# An antibody Fv against a Bacillus recombinase domain, edit by edit

Let's begin with the surface that the binder covered: one face of a helix, a neighbouring strand and nearby loops, rich in charged and polar side chains. It belongs to a resolvase/invertase-type recombinase catalytic domain-containing protein from Bacillus. Every structure and outcome here was a computer prediction, untested at the bench.

The target: MASIIKAELVASGNHIALNQRLQSVIDEYNRQGLRVVIEDSYAESSRRGGNSSASSDLVRHVLVVGYDE

The starting antibody Fv: VH: EVQLVQSGAEVKKPGSSVKVSCKASGYTFTDYDISWVRQAPGQGLEWMGEIETYDRIAYYAQKFQGRVTITADESTSTAYMELSSLRSEDTAVYYCARLNYNTGAFDYWGQGTLVTVSS VL: NFMLTQPHSVSESPGKTVTISCTRSSGSIKRSFVQWYQQRPGSAPTTVIYRDNKRPSGVPDRFSGSIDSSSNSASLTISGLKTEDEADYYCQSRESLIADQVFGGGTKLTVL

The predicted pose of the binder on its target:
């Protein structure tokens, strides 16, 4: 059974920011020679109004896990 | 033409608070986080905290927890840092800087705001 | 949190090569990418290296960065030194489990 070496929960209500953070985390894990798996992804309600990104109203959370080979 | 323009220098008494502004232009404010970094005279750079401008979630260095508040106003594309219970050791230049997650770098910095704490 | 340790100062003659080290106190240097900043007196820092060894547009190719796992350190190398390279240099990396950013203590480069 592979061991978990690193795990990080990446979250944003802005999909552009989320994608940049995810790619950065994945690149850091790959640099360490870890096998990267997205173990969970979910969205939950964002904070109250006044947010110009009303299309989501949701914050996406993505669990990135790095395993040893 | 990305710019971060900070409010002017301030002179404060011990025990008071200071609030520094950082107005962003030339990019979509909510796409990037804003960090605050200070530099005491003759000293190095010290990260204070950051704000996720879209979600308005702030993170603070442990050293400043309880004394610093970082906020953002999307409608004016402005981030703020407030430091309370000022001491002479808080005399420093305070920078705002834009964090680019794609590069991992602070790619644009404000001009700095000198805060002087003296009796 | 970890610390990033840099020499306090380095000096070298114009045209020569200098290397500034940045040693991580705990955890592997490879856990997060390392950035380097140049700060001239009275000015805000500017990025000279990101993602260990990448240069932003406008930064000369005589600036290079590297990682050494055996010494648990990053290095900034400046070849063909010019007097305009005289500045303070900082390394920076993030804490992987939280948003915290860590700067090295800074290195004053003197070009004699």
């Amino acid at each position: 059974m592979a061991s978990i070496i690193k795990a990080e929960l990446v979250a944003s209500g802005n999909h552009i920011a989320l994608n940049q953070r995810l790619q950065s985390v994945i690149d850091e894990y790959n640099r360490q020679g870890l096998r990267v798996v997205i173990e969970d992804s979910y969205a939950e309600s964002s904070r109250r109004g006044g947010n110009s990104s009303a299309s989501s109203d949701l914050v996406r959370h993505v669990l990135v896990v790095g395993y040893d080979e | 033409e990305v710019q971060l323009v900070q409010s002017g220098a301030e002179v404060k008494k011990p025990g008071s608070s200071v609030k520094v502004s950082c107005k962003a232009s030339g990019y979509t404010f909510t796409d990037y986080d804003i960090s605050w970094v200070r530099q005491a005279p003759g000293q190095g750079l010290e990260w204070m905290g950051e704000i996720e401008t879209y979600d308005r979630i702030a993170y603070y260095a442990q050293k400043f927890q309880g004394r610093v508040t970082i906020t953002a106003d999307e409608s004016t594309s402005t981030a703020y840092m407030e430091l309370s219970s000022l001491r002479s050791e808080d005399t420093a230049v305070y920078y705002c800087a834009r964090l680019n997650y794609n590069t991992g770098a602070f790619d644009y910095w404000g001009q700095g705001t000198l805060v002087t704490v003296s009796s | 949190n970890f610390m990033l340790t840099q020499p306090h100062s380095v000096s070298e003659s114009p045209g020569k090569t200098v290397t500034i080290s940045c040693t991580r106190s705990s955890g592997s240097i490879k856990r997060s990418f390392v950035q380097w900043y140049q700060q001239r007196p009275g000015s805000a820092p500017t990025t000279v290296i990101y993602r260990d060894n990448k240069r932003p547009s406008g930064v000369p190719d005589r600036f290079s960065g590297s990682i050494d796992s055996s010494s648990n350190s990053a290095s900034l190398t400046i070849s063909g030194l010019k007097t305009e390279d005289e500045a303070d240099y900082y390394c920076q990396s993030r804490e992987s489990l939280i948003a915290d950013q860590v700067f090295g203590g800074g290195t004053k480069l003197t070009v004699l």

I'll label binder residues VH or VL, numbered sequentially along each chain. At each step a script edited the running best, and edits were carried forward only where I say so.

## VH Tyr101Leu

VH Tyr101, in CDR-H3, lay against target Gln20 and Arg21 and made a backbone hydrogen bond to target Ser24. With leucine there, the binder was predicted to bind far less readily. No reliable bound structure emerged; presumably leucine could not cover the helix as a broad ring did.

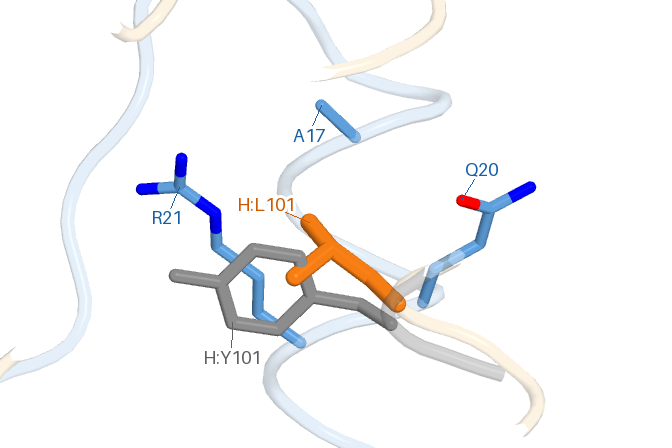
VH Tyr101Leu overlaid on the earlier pose, with the old side chain gray, the new one orange, and target Ala17, Gln20 and Arg21 blue. Here and below, any dashes link polar atoms that lie close in one sampled model; the text follows the consensus of the predictions, so the two can differ.

## VH Tyr54Phe and VH Arg56Phe

In CDR-H2, VH Tyr54 rested on target Gly13 and Asn14, while VH Arg56 grazed the target's Arg48 loop. Against the running best, the double phenylalanine variant lost heavily on predicted affinity. Its placement was uncertain. Removing a hydroxyl and a charge may have suited these polar loops poorly, but we can't separate the edits.

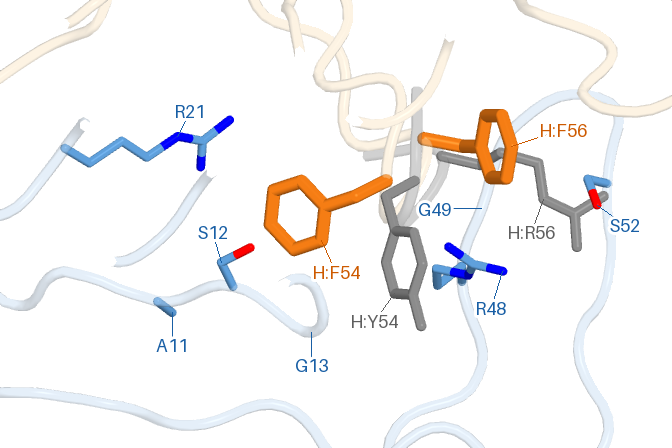
VH Tyr54Phe and VH Arg56Phe, with target residues including Gly13, Arg21 and Arg48.

## VH Arg56Asn and VL Arg31Ile

VH Arg56, at the edge of that loop, became asparagine. VL Arg31, in CDR-L1, became isoleucine; it had touched target Gln32 and made backbone hydrogen bonds to target Lys6 and Gln32. This binder underperformed the running best in the prediction. It had no dependable pose, so contacts could not tell us why.

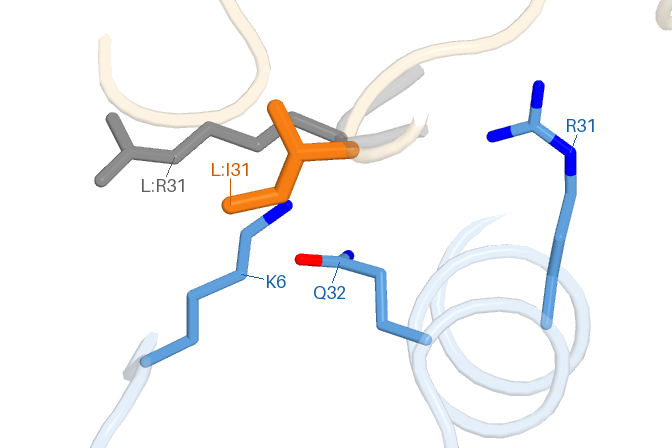
VL Arg31Ile overlaid on the earlier pose, with target Lys6, Arg31 and Gln32.

## VL Ala99Arg

VL Ala99, in CDR-L3, had no lasting contact with the target. All told, the arginine variant was predicted to bind more strongly, and it became the running best. The new side chain sat near target Arg21, where like charges should repel, so the contacts did not explain the gain.

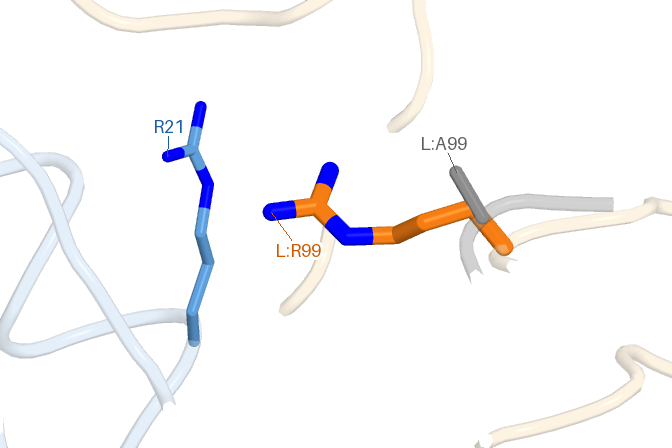
VL Ala99Arg, with target Arg21.

## VH Asp31Ser

VH Asp31, in CDR-H1, hydrogen-bonded to target Asn14 and leaned on target Ile16. When serine replaced it, computed affinity fell sharply. The binder could not be placed with confidence, which suggested that a small hydroxyl was no substitute for the carboxylate.

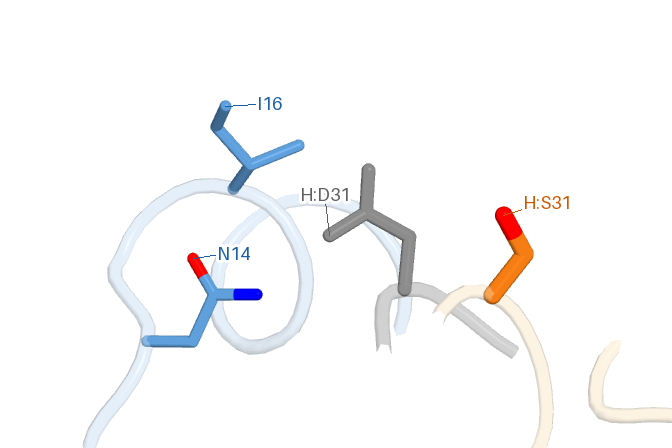
VH Asp31Ser, with target Asn14 and Ile16.

## VH Leu99Phe and VH Ala105Ser

Neither VH Leu99 nor VH Ala105, both in CDR-H3, consistently touched the target. According to the prediction, the variant with phenylalanine and serine bound better than the running best, and both edits were kept.

The new residues made no regular contact either, but the interface shifted. VL Ser96 gained hydrogen bonds to target Glu8 and Glu28, and VL Ile29 a backbone hydrogen bond to target Arg31. Gone were VH Tyr101's bond to target Ser24, VL Lys30's packing against target Arg31, and VL Arg94's salt bridge to target Glu8. Perhaps one or both edits adjusted how the loops sat together.

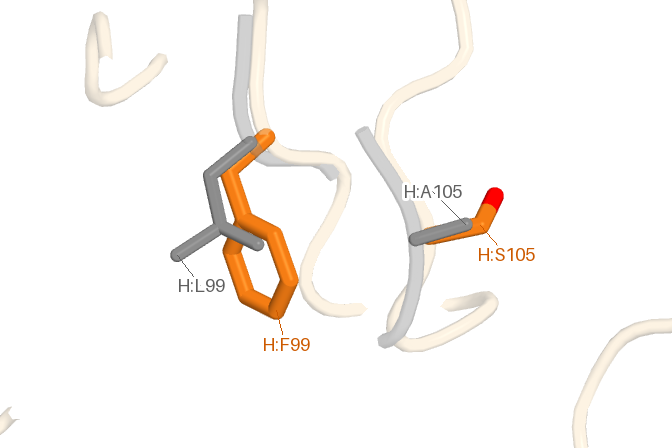
VH Leu99Phe and VH Ala105Ser, with no target residue close enough to draw.

## VL Arg31Glu and VL Asp52Ala

VL Arg31 now sat near the like charge of target Lys6, with a backbone hydrogen bond to target Gln32. VL Asp52, in CDR-L2, formed a salt bridge with the target's own Arg31. Given glutamate and alanine respectively, the binder was expected to bind less readily.

The glutamate still held target Gln32, but alanine gave up the salt bridge, and the recently gained bonds from VL Ile29 and VL Ser96 vanished. Those losses may have outweighed any relief from repulsion.

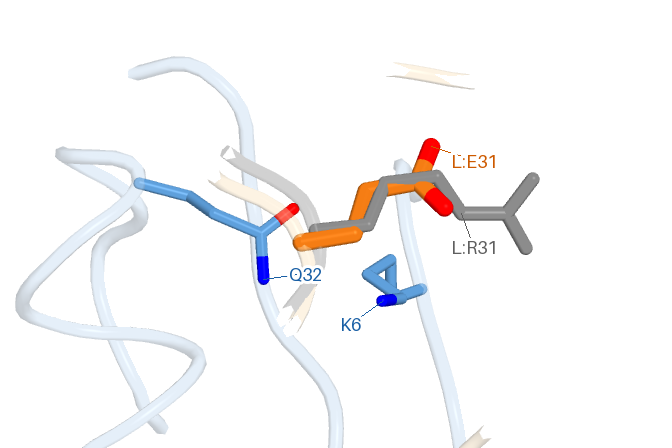
VL Arg31Glu, with target Lys6 and Gln32.

## VH Glu52Asp and VL Ser32Gln

VH Glu52, in CDR-H2, both lay against target Arg21 and paired with its charge. VL Ser32, in CDR-L1, made a backbone hydrogen bond to target Arg31. Against the running best, the variant with aspartate and glutamine lost by a wide margin on modelled affinity.

The salt bridge and backbone bond survived, but the packing against target Arg21 went, as did hydrogen bonds from VH Asp55 to target Ser12 and VL Ser96 to target Glu8. The shorter acid may have fitted less snugly, though the bulkier glutamine could also have contributed.

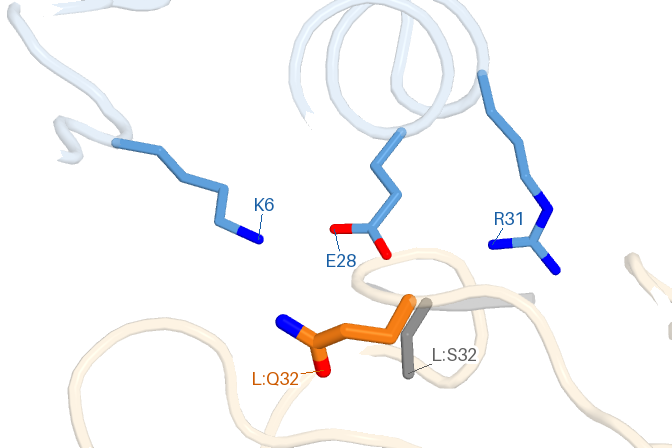
VL Ser32Gln, with target Lys6, Glu28 and Arg31.

## VL Phe33Leu

VL Phe33, in CDR-L1, spread across target Asp27, Glu28 and Arg31. With leucine, the binder was predicted to fall far short of the running best. No trustworthy pose remained. Even charged side chains have hydrocarbon stems, and a flat ring probably covered them better than a branched chain.

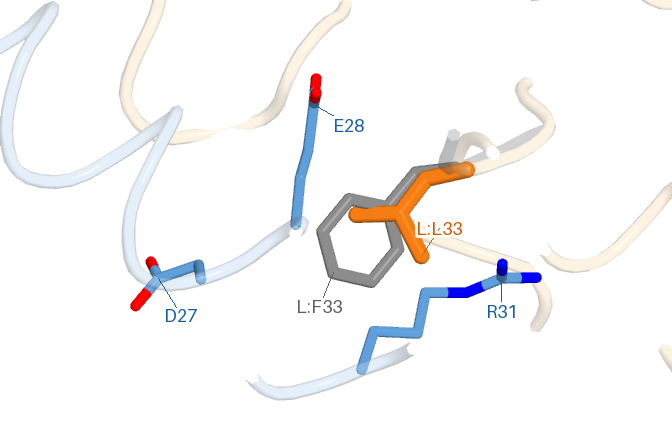
VL Phe33Leu overlaid on the earlier pose, with target Asp27, Glu28 and Arg31.

## VL Ser96Lys

VL Ser96, in CDR-L3, hydrogen-bonded to target Glu8 and Glu28. All told, the lysine variant bound far more weakly in the prediction. Lysine touched both acids without forming a salt bridge or keeping the hydrogen bonds, and VL Ile29 lost its bond to target Arg31. Apparently a short, well-placed donor mattered more than complementary charge.

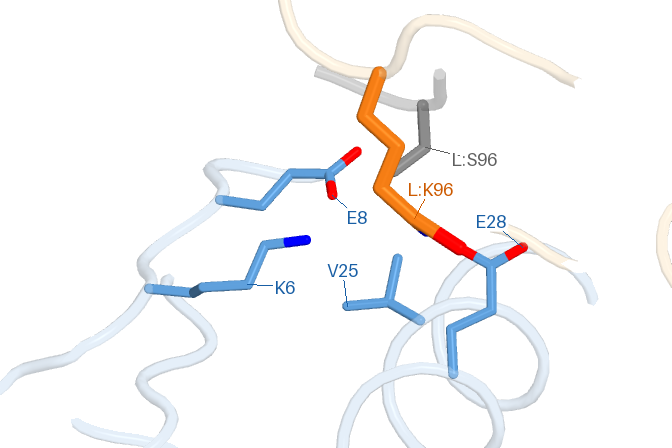
VL Ser96Lys, with target Lys6, Glu8, Val25 and Glu28.

## VH Asp31Asn

This step returned to VH Asp31, the partner of target Asn14 and Ile16. The acid became an amide, and predicted affinity dropped steeply. The bound arrangement was again unclear. Since asparagine keeps roughly the same shape, and serine had also fared badly, the likely requirement was the carboxylate itself.

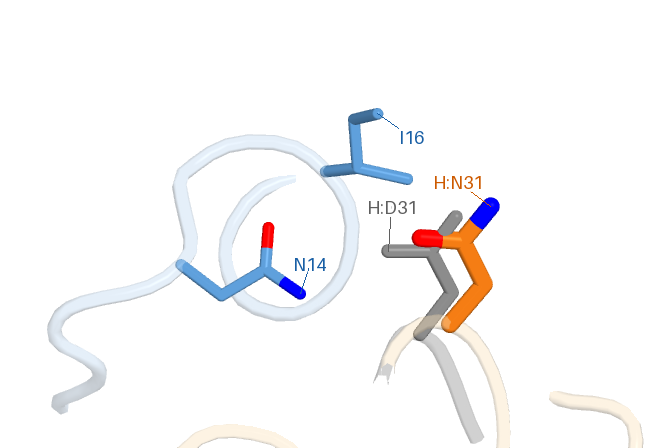
VH Asp31Asn overlaid on the earlier pose, with target Asn14 and Ile16.

## VL Ser28Asp

VL Ser28, in CDR-L1, had no regular partner on the target. According to the prediction, the aspartate variant bound better than the running best, and it took over that role.

The aspartate found no partner either. Nearby, VL Lys30 settled against target Arg31 again, VL Ile29 lost its bond to that residue, and VL Arg31 was no longer close to target Lys6. An acid may have helped arrange this positively charged loop.

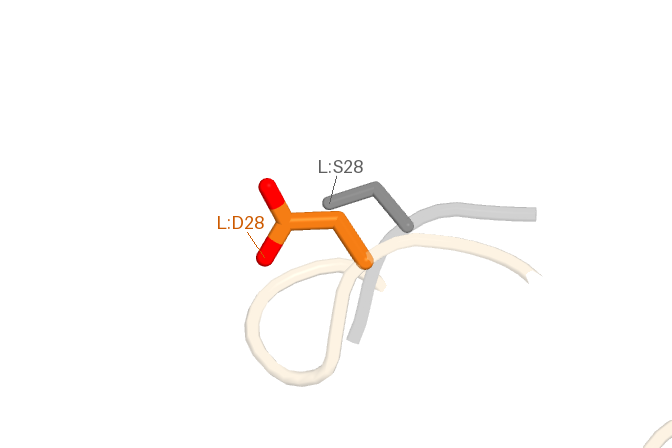
VL Ser28Asp, with no target residue near enough to show.

## VH Arg56Lys

VH Arg56 only brushed target Arg48. Carrying lysine instead, the binder was predicted to bind about as before, and the running best stood. Lysine made no persistent contact, so that glancing touch probably contributed little.

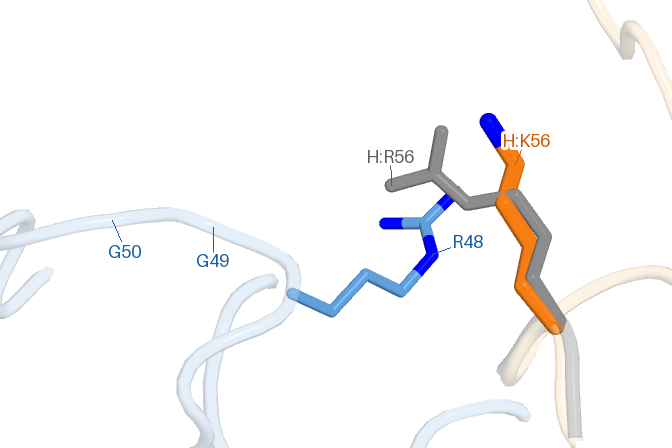
VH Arg56Lys, with target Arg48, Gly49 and Gly50.

## VL Arg31Ala and VL Leu97Phe

VL Arg31 held target Gln32 through packing and a backbone hydrogen bond, while VL Leu97, in CDR-L3, rested on target Glu8. Against the running best, the variant with alanine and phenylalanine lost on computed affinity.

Alanine merely skimmed the target, and phenylalanine lay against target Lys6. VL Phe33 and VL Arg94 gained contacts, but VL Glu95 lost a salt bridge to target Lys6, and VL Ser32 and VL Ser96 lost hydrogen bonds. Either edit might have disturbed this polar network.

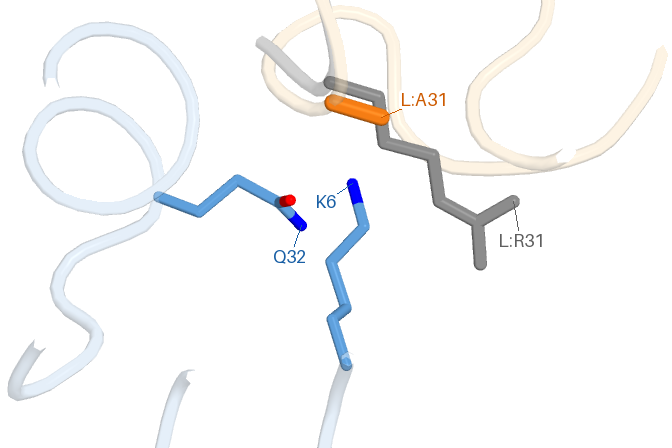
VL Arg31Ala, with target Lys6 and Gln32.

## VH Ala58Thr and VL Glu95Asp

VH Ala58, in CDR-H2, had no stable target contact; VL Glu95, in CDR-L3, made that salt bridge to target Lys6. The binder with threonine and aspartate was predicted to underperform the running best badly. Its pose was unresolved. A shorter acid may have failed to reach the lysine, although I can't exclude the threonine.

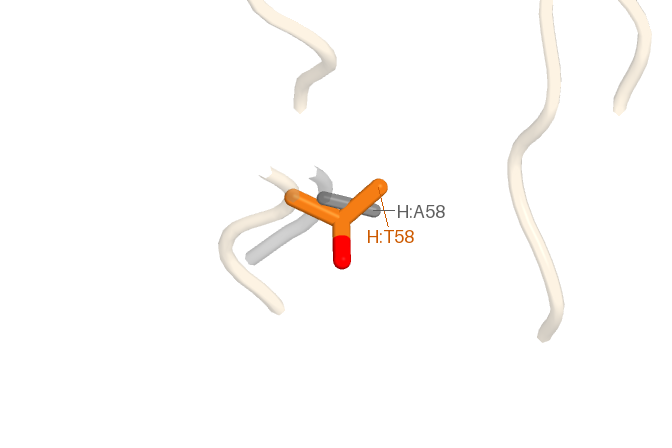
VH Ala58Thr overlaid on the earlier pose, with no target residue close enough to draw.

## VL Arg31Ser

Here VL Arg31, still against target Gln32, was edited alone. All told, the serine variant was expected to bind more weakly.

Serine touched target Gln32 and made a backbone hydrogen bond to target Lys6, while VH Arg56 and VL Phe33 gained contacts. However, VL Glu95's salt bridge and VL Ser96's hydrogen bonds disappeared. Arginine may have supported these CDR-L3 contacts indirectly, which would fit the paired steps involving isoleucine, glutamate and alanine.

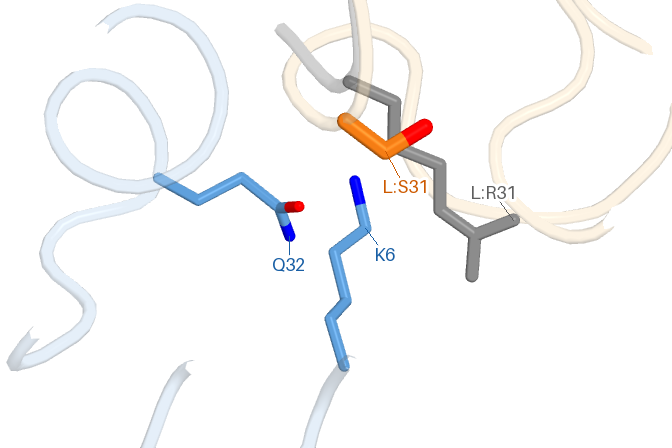
VL Arg31Ser, with target Lys6 and Gln32.

## VH Ala58Thr and VH Gly104Asp

Neither VH Ala58 nor VH Gly104, in CDR-H3, kept up contact with the target. They became threonine and aspartate, and modelled affinity fell a long way.

Threonine still had no partner. Aspartate hydrogen-bonded to target Ser24 but sat close to target Glu28. Despite new packing elsewhere, VH Glu52, VL Ser32 and VL Glu95 all lost contacts. Repulsion between the acids was a plausible cause, but both variants containing this threonine did badly, so the blame remained open.

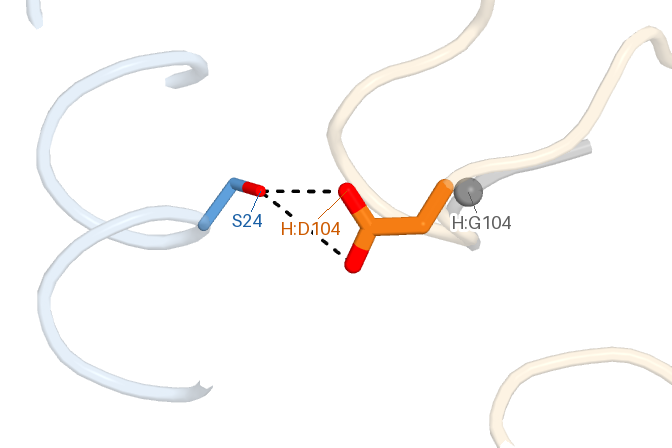
VH Gly104Asp, with target Ser24.

## VH Tyr54Met

By now VH Tyr54 nestled against target Gly13, Asn14 and Arg48, with a backbone hydrogen bond to that arginine. According to the prediction, the methionine variant bound far worse than the running best. It yielded no convincing pose. Together with the earlier paired phenylalanine edit, this suggested that the loops preferred tyrosine's ring, possibly with its hydroxyl.

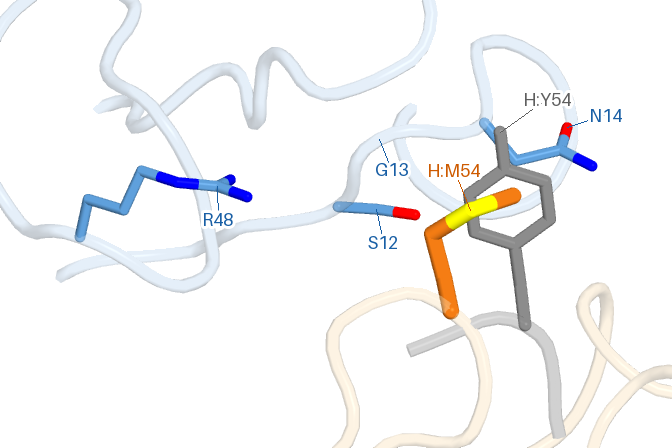
VH Tyr54Met, with target Ser12, Gly13, Asn14 and Arg48.

## VH Leu99Phe, VH Ala105Ser, VL Ser28Asp and VL Ala99Arg together

The overall best carried these four edits. It was predicted to bind far better than the start, with a confidently modelled interface.

Its sequence: VH: EVQLVQSGAEVKKPGSSVKVSCKASGYTFTDYDISWVRQAPGQGLEWMGEIETYDRIAYYAQKFQGRVTITADESTSTAYMELSSLRSEDTAVYYCARFNYNTGSFDYWGQGTLVTVSS VL: NFMLTQPHSVSESPGKTVTISCTRSSGDIKRSFVQWYQQRPGSAPTTVIYRDNKRPSGVPDRFSGSIDSSSNSASLTISGLKTEDEADYYCQSRESLIRDQVFGGGTKLTVL

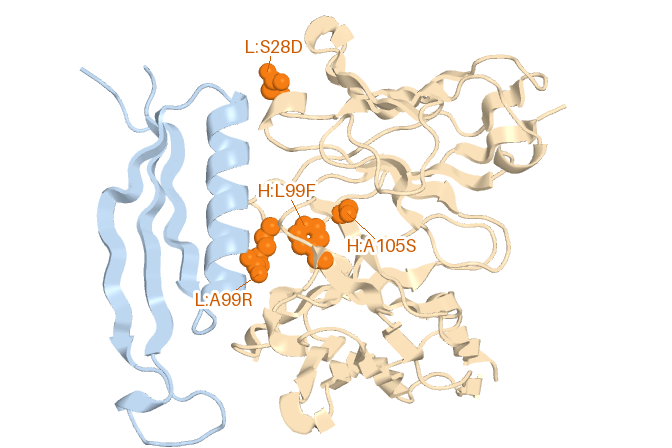
The whole final complex, with the target pale blue, the binder pale orange, and side chains that differ from the start as orange spheres.

So what did this target want? The predictions favored aromatic rings at VH Tyr101 and VL Phe33 along the helix, and at VH Tyr54 against the loops. They favored a carboxylate at VH Asp31 beside target Asn14, a small hydrogen-bond donor at VL Ser96 by target Glu8 and Glu28, and VL Arg31 against target Gln32. They also favored acids facing the target's positive charges: VH Glu52 for target Arg21, VL Asp52 for target Arg31, and VL Glu95 for target Lys6, although those positions were changed only in paired edits.

The things to avoid, by these predictions, were trading the rings for aliphatic chains, neutralizing VH Asp31 and replacing VL Ser96 with a long side chain. Less certainly, they argued against shortening the salt-bridging glutamates or adding an acid near target Glu28. The predicted gains all came from loop positions that had lacked a firm target contact, with the residues that carried the interface left in place.